The target is a DUF2087 domain-containing protein, possibly just one domain of it.

Target sequence: MEDNKMTESEMKFRDATIRNFFDKEGRLKSIPGQKKKKLVLLEHLISKLNAENQYTEKEINAFIKQYHDDFCTIRREFIVQGFMDREDNMYRINGREMWTKWEELK

Starting antibody Fv, numbered sequentially along each chain: VH: QVQLVQSGAEVKKPGASVKVSCKASGYTFNSFSITWVRQAPGQGLEWMGWIDYITGITNYAQRLQGRVTMTTDTSTSTAYMELRSLRSDDTAVYYCARKWVMPSPKRPTGFEPWGQGTLVTVSS VL: DIQMTQSPSSLSASVGDRVTITCRASQSVLSSLNWYQQKPGKAPKLLISAANTLESGVPSRFSGSGSGTDFTLTISSLQPDDFATYYCQQNMFNPSTFGQGTKLEIK

All structures here are computed, as are the binding outcomes judged from their interfaces, so nothing is measured.

In the first step, light-chain N91→Y is likely a setback. In the starting design, which is our baseline, this CDR-L3 asparagine hydrogen-bonds to target N50 and, through the backbone, to target N53. With tyrosine, the complex cannot be modelled reliably. Presumably a small amide suits this polar target loop, while a big ring cannot make the same bonds in the same space. N91 stays.

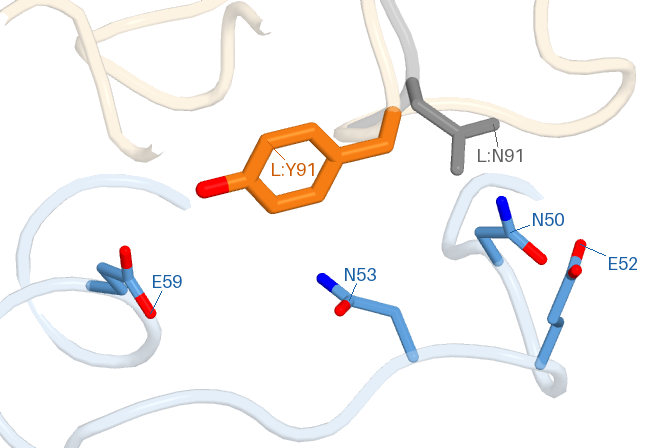
Light-chain N91→Y near target N50, E52, N53 and E59, with the old side chain in gray, the new one in orange and target residues in blue. Each close-up shows one of several predicted models, with close polar atoms joined by dashes; only those that persist from model to model count as bonds in the text.

Next comes light-chain N94→I. Predicted verdict: neutral. N94, also in CDR-L3, makes a backbone-to-backbone hydrogen bond with target K48. Isoleucine preserves it and adds packing against target L49, to no clear benefit. The useful part of this residue may simply be its main chain. The baseline keeps N94.

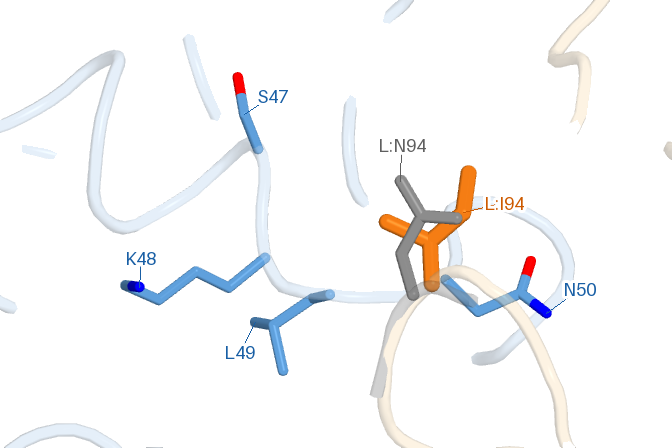
Light-chain N94→I beside target S47, K48, L49 and N50.

So here's the deal with light-chain N94→E: it is predicted to bind worse. The backbone bond to target K48 survives, and the glutamate also lies against target N50 and hydrogen-bonds to the backbone of target A51. Those contacts don't explain the loss. One possibility is that a carboxylate is costly to pull out of water here, especially with acidic target E52 nearby. The mutation is dropped.

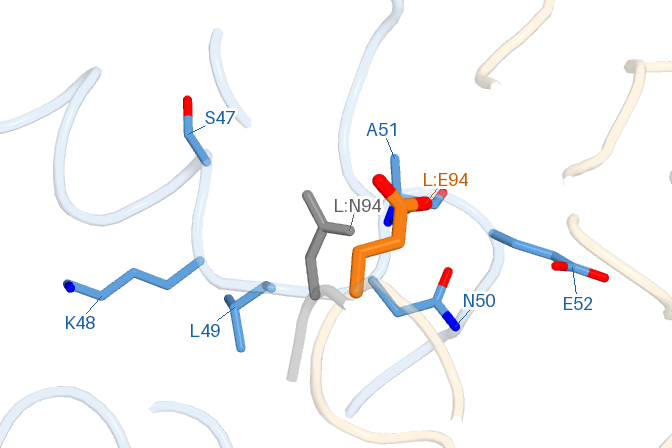
Light-chain N94→E with target S47, K48, L49, N50, A51 and E52.

Carrying light-chain F93→Y, the binder is expected to attach less firmly. F93 in CDR-L3 rests against F63 on a target helix, a nonpolar pairing of two aromatic residues. Tyrosine adds only a hydroxyl, yet no trustworthy docking emerges. My guess is that the hydroxyl lacks either room or a hydrogen-bond partner. We keep F93.

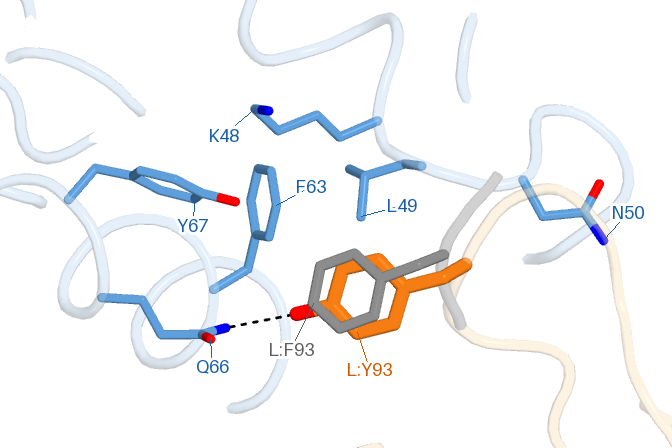
Light-chain F93→Y among target K48, L49, N50, F63, Q66 and Y67.

Re: light-chain N94→P, the prediction is looser binding than the baseline. Asparagine, isoleucine and glutamate all support the backbone bond to target K48, whereas proline leaves the binding arrangement uncertain. Proline has no backbone NH and restricts how the loop can bend, either of which could upset that main-chain pairing. N94 remains.

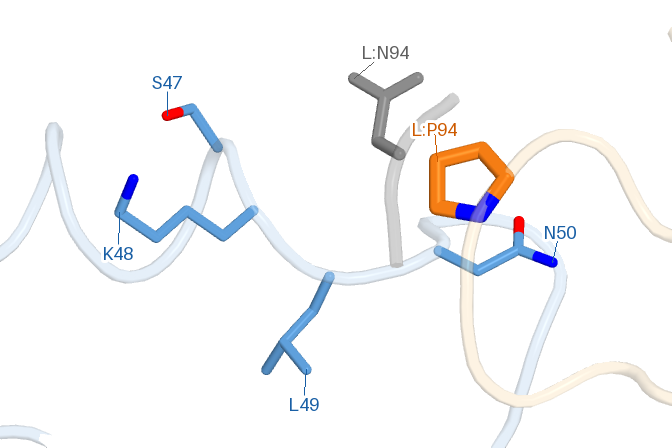
Light-chain N94→P next to target S47, K48, L49 and N50.

Heavy-chain Y53→F is likely on par with the baseline. This CDR-H2 position has no consistent contact with the target as either residue, so removing the hydroxyl plausibly costs and gains nothing. The mutation is not adopted.

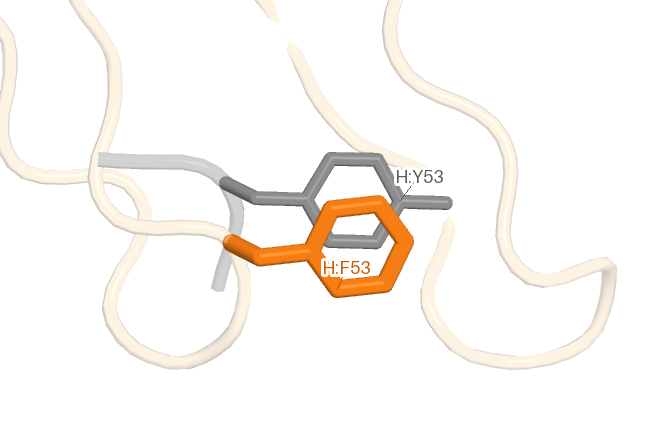
Heavy-chain Y53→F, with no target residue close enough to be drawn.

Heavy-chain M102→R is likely an improvement. The CDR-H3 methionine only grazes target Q54, and the arginine grazes target Q54 and R92. That is too little to explain the gain, and proximity to another arginine hardly suggests charge attraction. The effect could be indirect, perhaps through how the loop sits. R102 goes into the baseline.

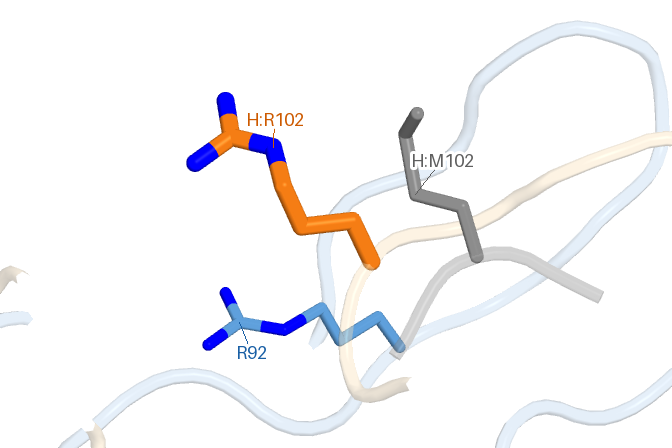
Heavy-chain M102→R near target R92, with the old binder laid onto the new pose.

Next is heavy-chain T35→V. Predicted verdict: a large loss. T35 in CDR-H1 hydrogen-bonds to target E52, and with valine there is no dependable model of the complex. Valine is nearly the same shape as threonine but has a methyl in place of the hydroxyl, which points to the hydrogen bond as the thing that matters. Target E52 also bonds to heavy-chain S33 and packs against heavy-chain W50 and K99, and a carboxylate enclosed like that probably needs its donors. T35 stays.

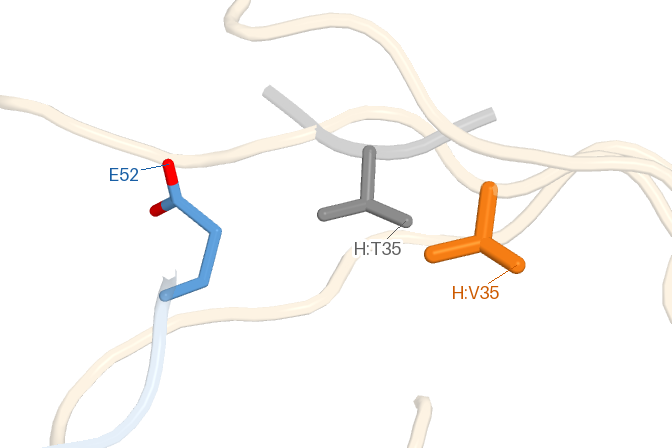
Heavy-chain T35→V beside target E52.

Here's the deal with light-chain M92→L: the modelled binding is better. The CDR-L3 methionine packs against target L49 and F63, pairs backbone to backbone with target N50, and has a backbone hydrogen bond to target Y55. Leucine keeps the L49 and N50 contacts, loses the F63 packing and the Y55 bond, and packs against Y55 instead. A branched, less flexible hydrophobe may fit between L49 and Y55 more snugly, with less freedom to give up on binding. L92 joins R102 in the baseline.

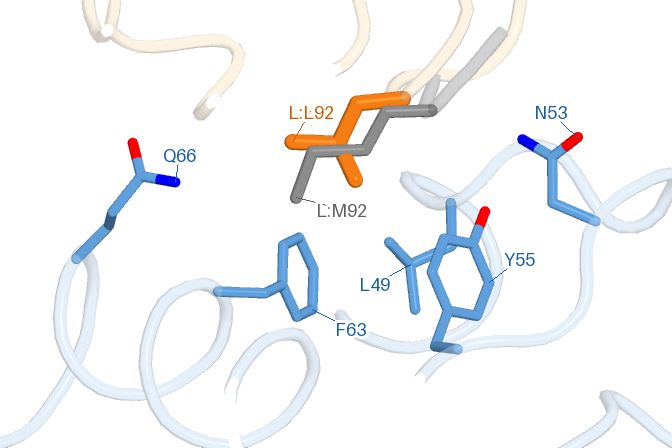
Light-chain M92→L with target L49, N53, Y55, F63 and Q66.

With light-chain L92→N, the binder is expected to hold on far less firmly. Leucine's packing against target L49 and Y55 and its backbone bond to target N50 give way to a complex that cannot be placed with any certainty. Asparagine is similar in size and branching, so polarity is the likely culprit: an amide is a poor substitute for methionine or leucine against a greasy patch. We keep L92.

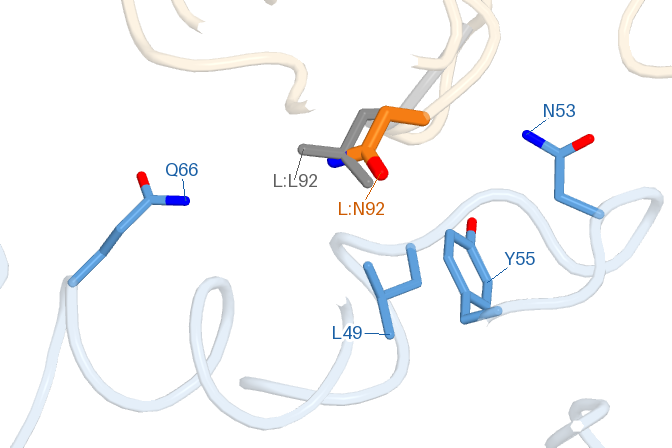
Light-chain L92→N near target L49, N53, Y55 and Q66.

As for light-chain S32→F, it is predicted to bind much more tightly. The CDR-L1 serine makes no lasting contact with the target, while phenylalanine reaches target N53, Y55 and E59. The ring seems to fill space that serine leaves empty, burying new surface without sacrificing an existing contact at this position. It also shares target Y55 with light-chain L92, which probably extends that nonpolar patch. F32 is carried forward alongside L92 and heavy-chain R102.

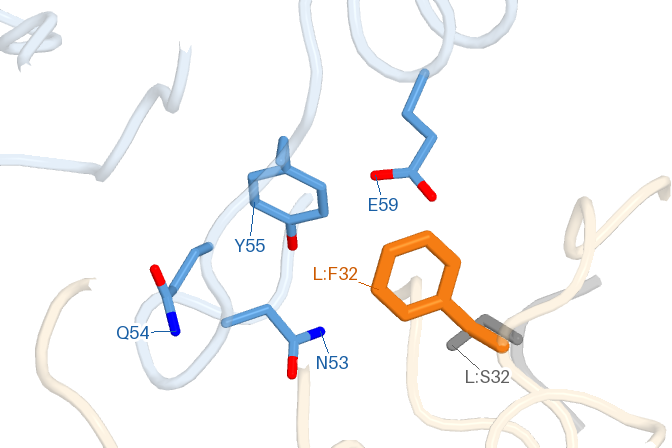
Light-chain S32→F with target N53, Q54, Y55 and E59.

Heavy-chain S104→F likely binds about as well as the baseline. The CDR-H3 serine just brushes target Q54, and phenylalanine lies against target Q54 and R92. So the same serine-to-ring swap adds contact here without a payoff, perhaps because these long, polar side chains offer little nonpolar surface to bury. S104 is retained.

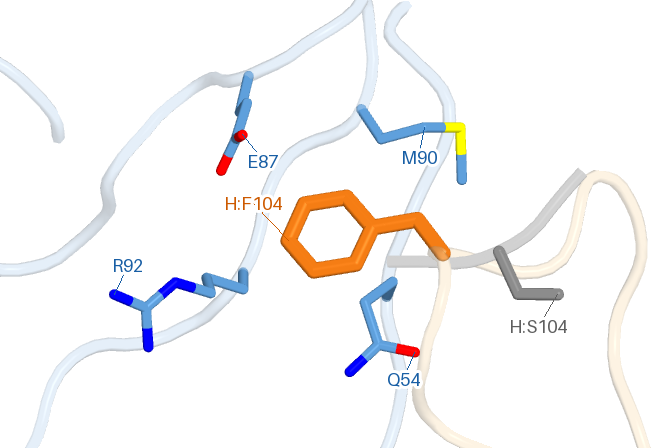
Heavy-chain S104→F near target Q54, E87, M90 and R92.

Light-chain L30→Q is likely a wash. L30 in CDR-L1 packs against E59 and A62 on a target helix. Glutamine replaces that with a hydrogen bond to the backbone of target E59, and elsewhere light-chain N94 picks up a bond to the backbone of target S47. The polar gains may roughly offset the lost packing. The baseline keeps L30.

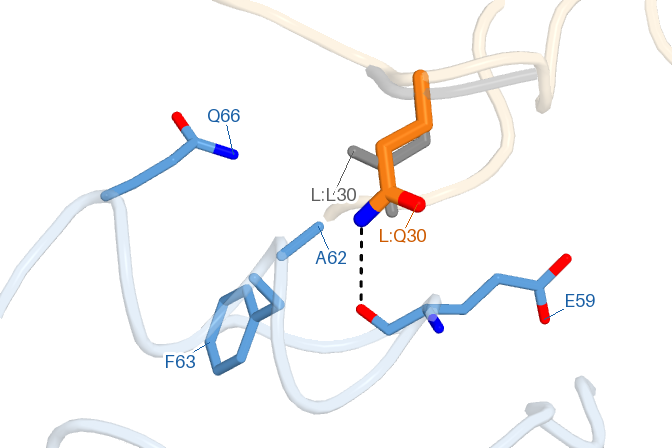
Light-chain L30→Q beside target E59, A62, F63 and Q66.

Next up is heavy-chain R102→I. Predicted verdict: neutral. In the current baseline, R102 has a backbone hydrogen bond to target Q54, whereas isoleucine makes only glancing contact with it. Neither that bond nor the positive charge appears essential in this background, which argues against crediting the earlier gain over methionine to charge alone. R102 stays.

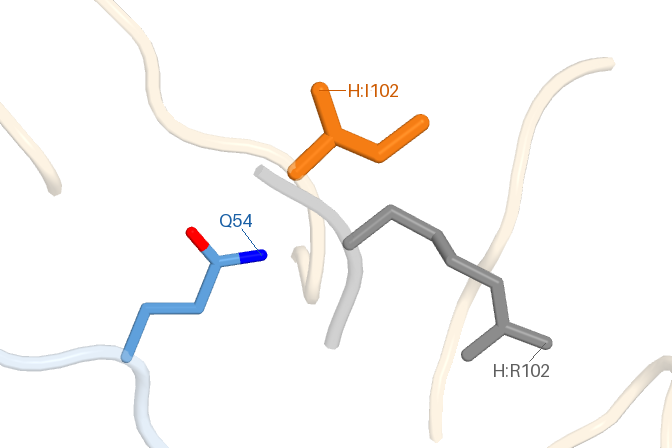
Heavy-chain R102→I next to target Q54.

And here's the deal with heavy-chain R102→V: predicted binding is about the same. Valine likewise trades the backbone bond to target Q54 for a faint contact. Since arginine, isoleucine and valine perform alike, this looks like a tolerant position at the rim of the interface, and why methionine did worse earlier remains unexplained. The baseline is unchanged.

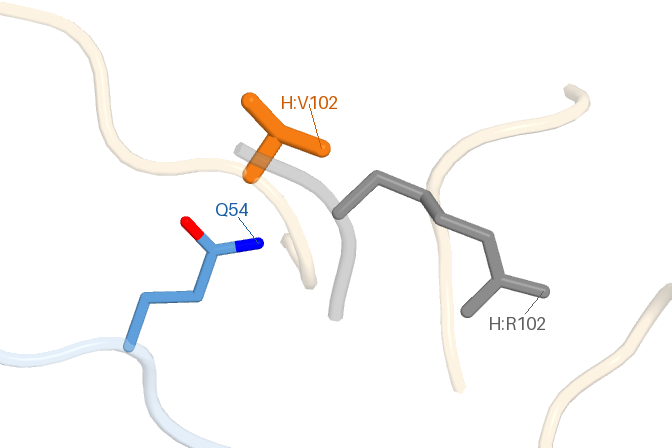
Heavy-chain R102→V next to target Q54.

The best design overall carries heavy-chain M102→R, light-chain M92→L and light-chain S32→F. It is predicted to bind far better than the starting design, and its interface is modelled with confidence.

Final sequence: VH: QVQLVQSGAEVKKPGASVKVSCKASGYTFNSFSITWVRQAPGQGLEWMGWIDYITGITNYAQRLQGRVTMTTDTSTSTAYMELRSLRSDDTAVYYCARKWVRPSPKRPTGFEPWGQGTLVTVSS VL: DIQMTQSPSSLSASVGDRVTITCRASQSVLSFLNWYQQKPGKAPKLLISAANTLESGVPSRFSGSGSGTDFTLTISSLQPDDFATYYCQQNLFNPSTFGQGTKLEIK

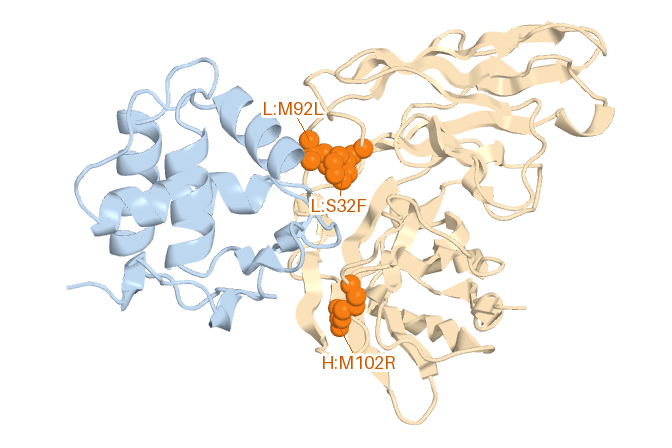
The whole final complex, with the target in pale blue, the binder in pale orange and the side chains that differ from the start as orange spheres.

Some unmutated residues also have new contacts in this model. Heavy-chain R107 forms a salt bridge with target E59 and packs against target M90, heavy-chain V101 packs against target E52, and light-chain Q27 and S28 hydrogen-bond to target Q66. No step tests these residues individually, so their contributions are unknown.

So what does this target want? The predictions favor a binder that grips the target stretch from K48 to Y55, along with the helix face bearing E59 and F63. On the polar side, they favor a hydroxyl at heavy-chain 35 for target E52, which heavy-chain S33, W50 and K99 also surround, and a compact amide at light-chain 91 for target N50 and N53. On the nonpolar side, they favor leucine at light-chain 92 against target L49 and Y55, phenylalanine at light-chain 93 against target F63, and above all a phenylalanine at light-chain 32 reaching target N53, Y55 and E59. The CDR-L3 backbone should stay able to pair with target K48 and N50, with asparagine or isoleucine both acceptable at light-chain 94.

The predictions disfavor removing the hydroxyl at heavy-chain 35, a bulky ring at light-chain 91, a polar amide at light-chain 92, an added hydroxyl at light-chain 93, and glutamate or proline at light-chain 94. They leave some latitude at light-chain 30 and heavy-chain 53, 102 and 104. Extra contacts alone do not reliably help, and the largest predicted gain comes from placing a nonpolar ring beside target Y55, where the starting binder has only a small serine.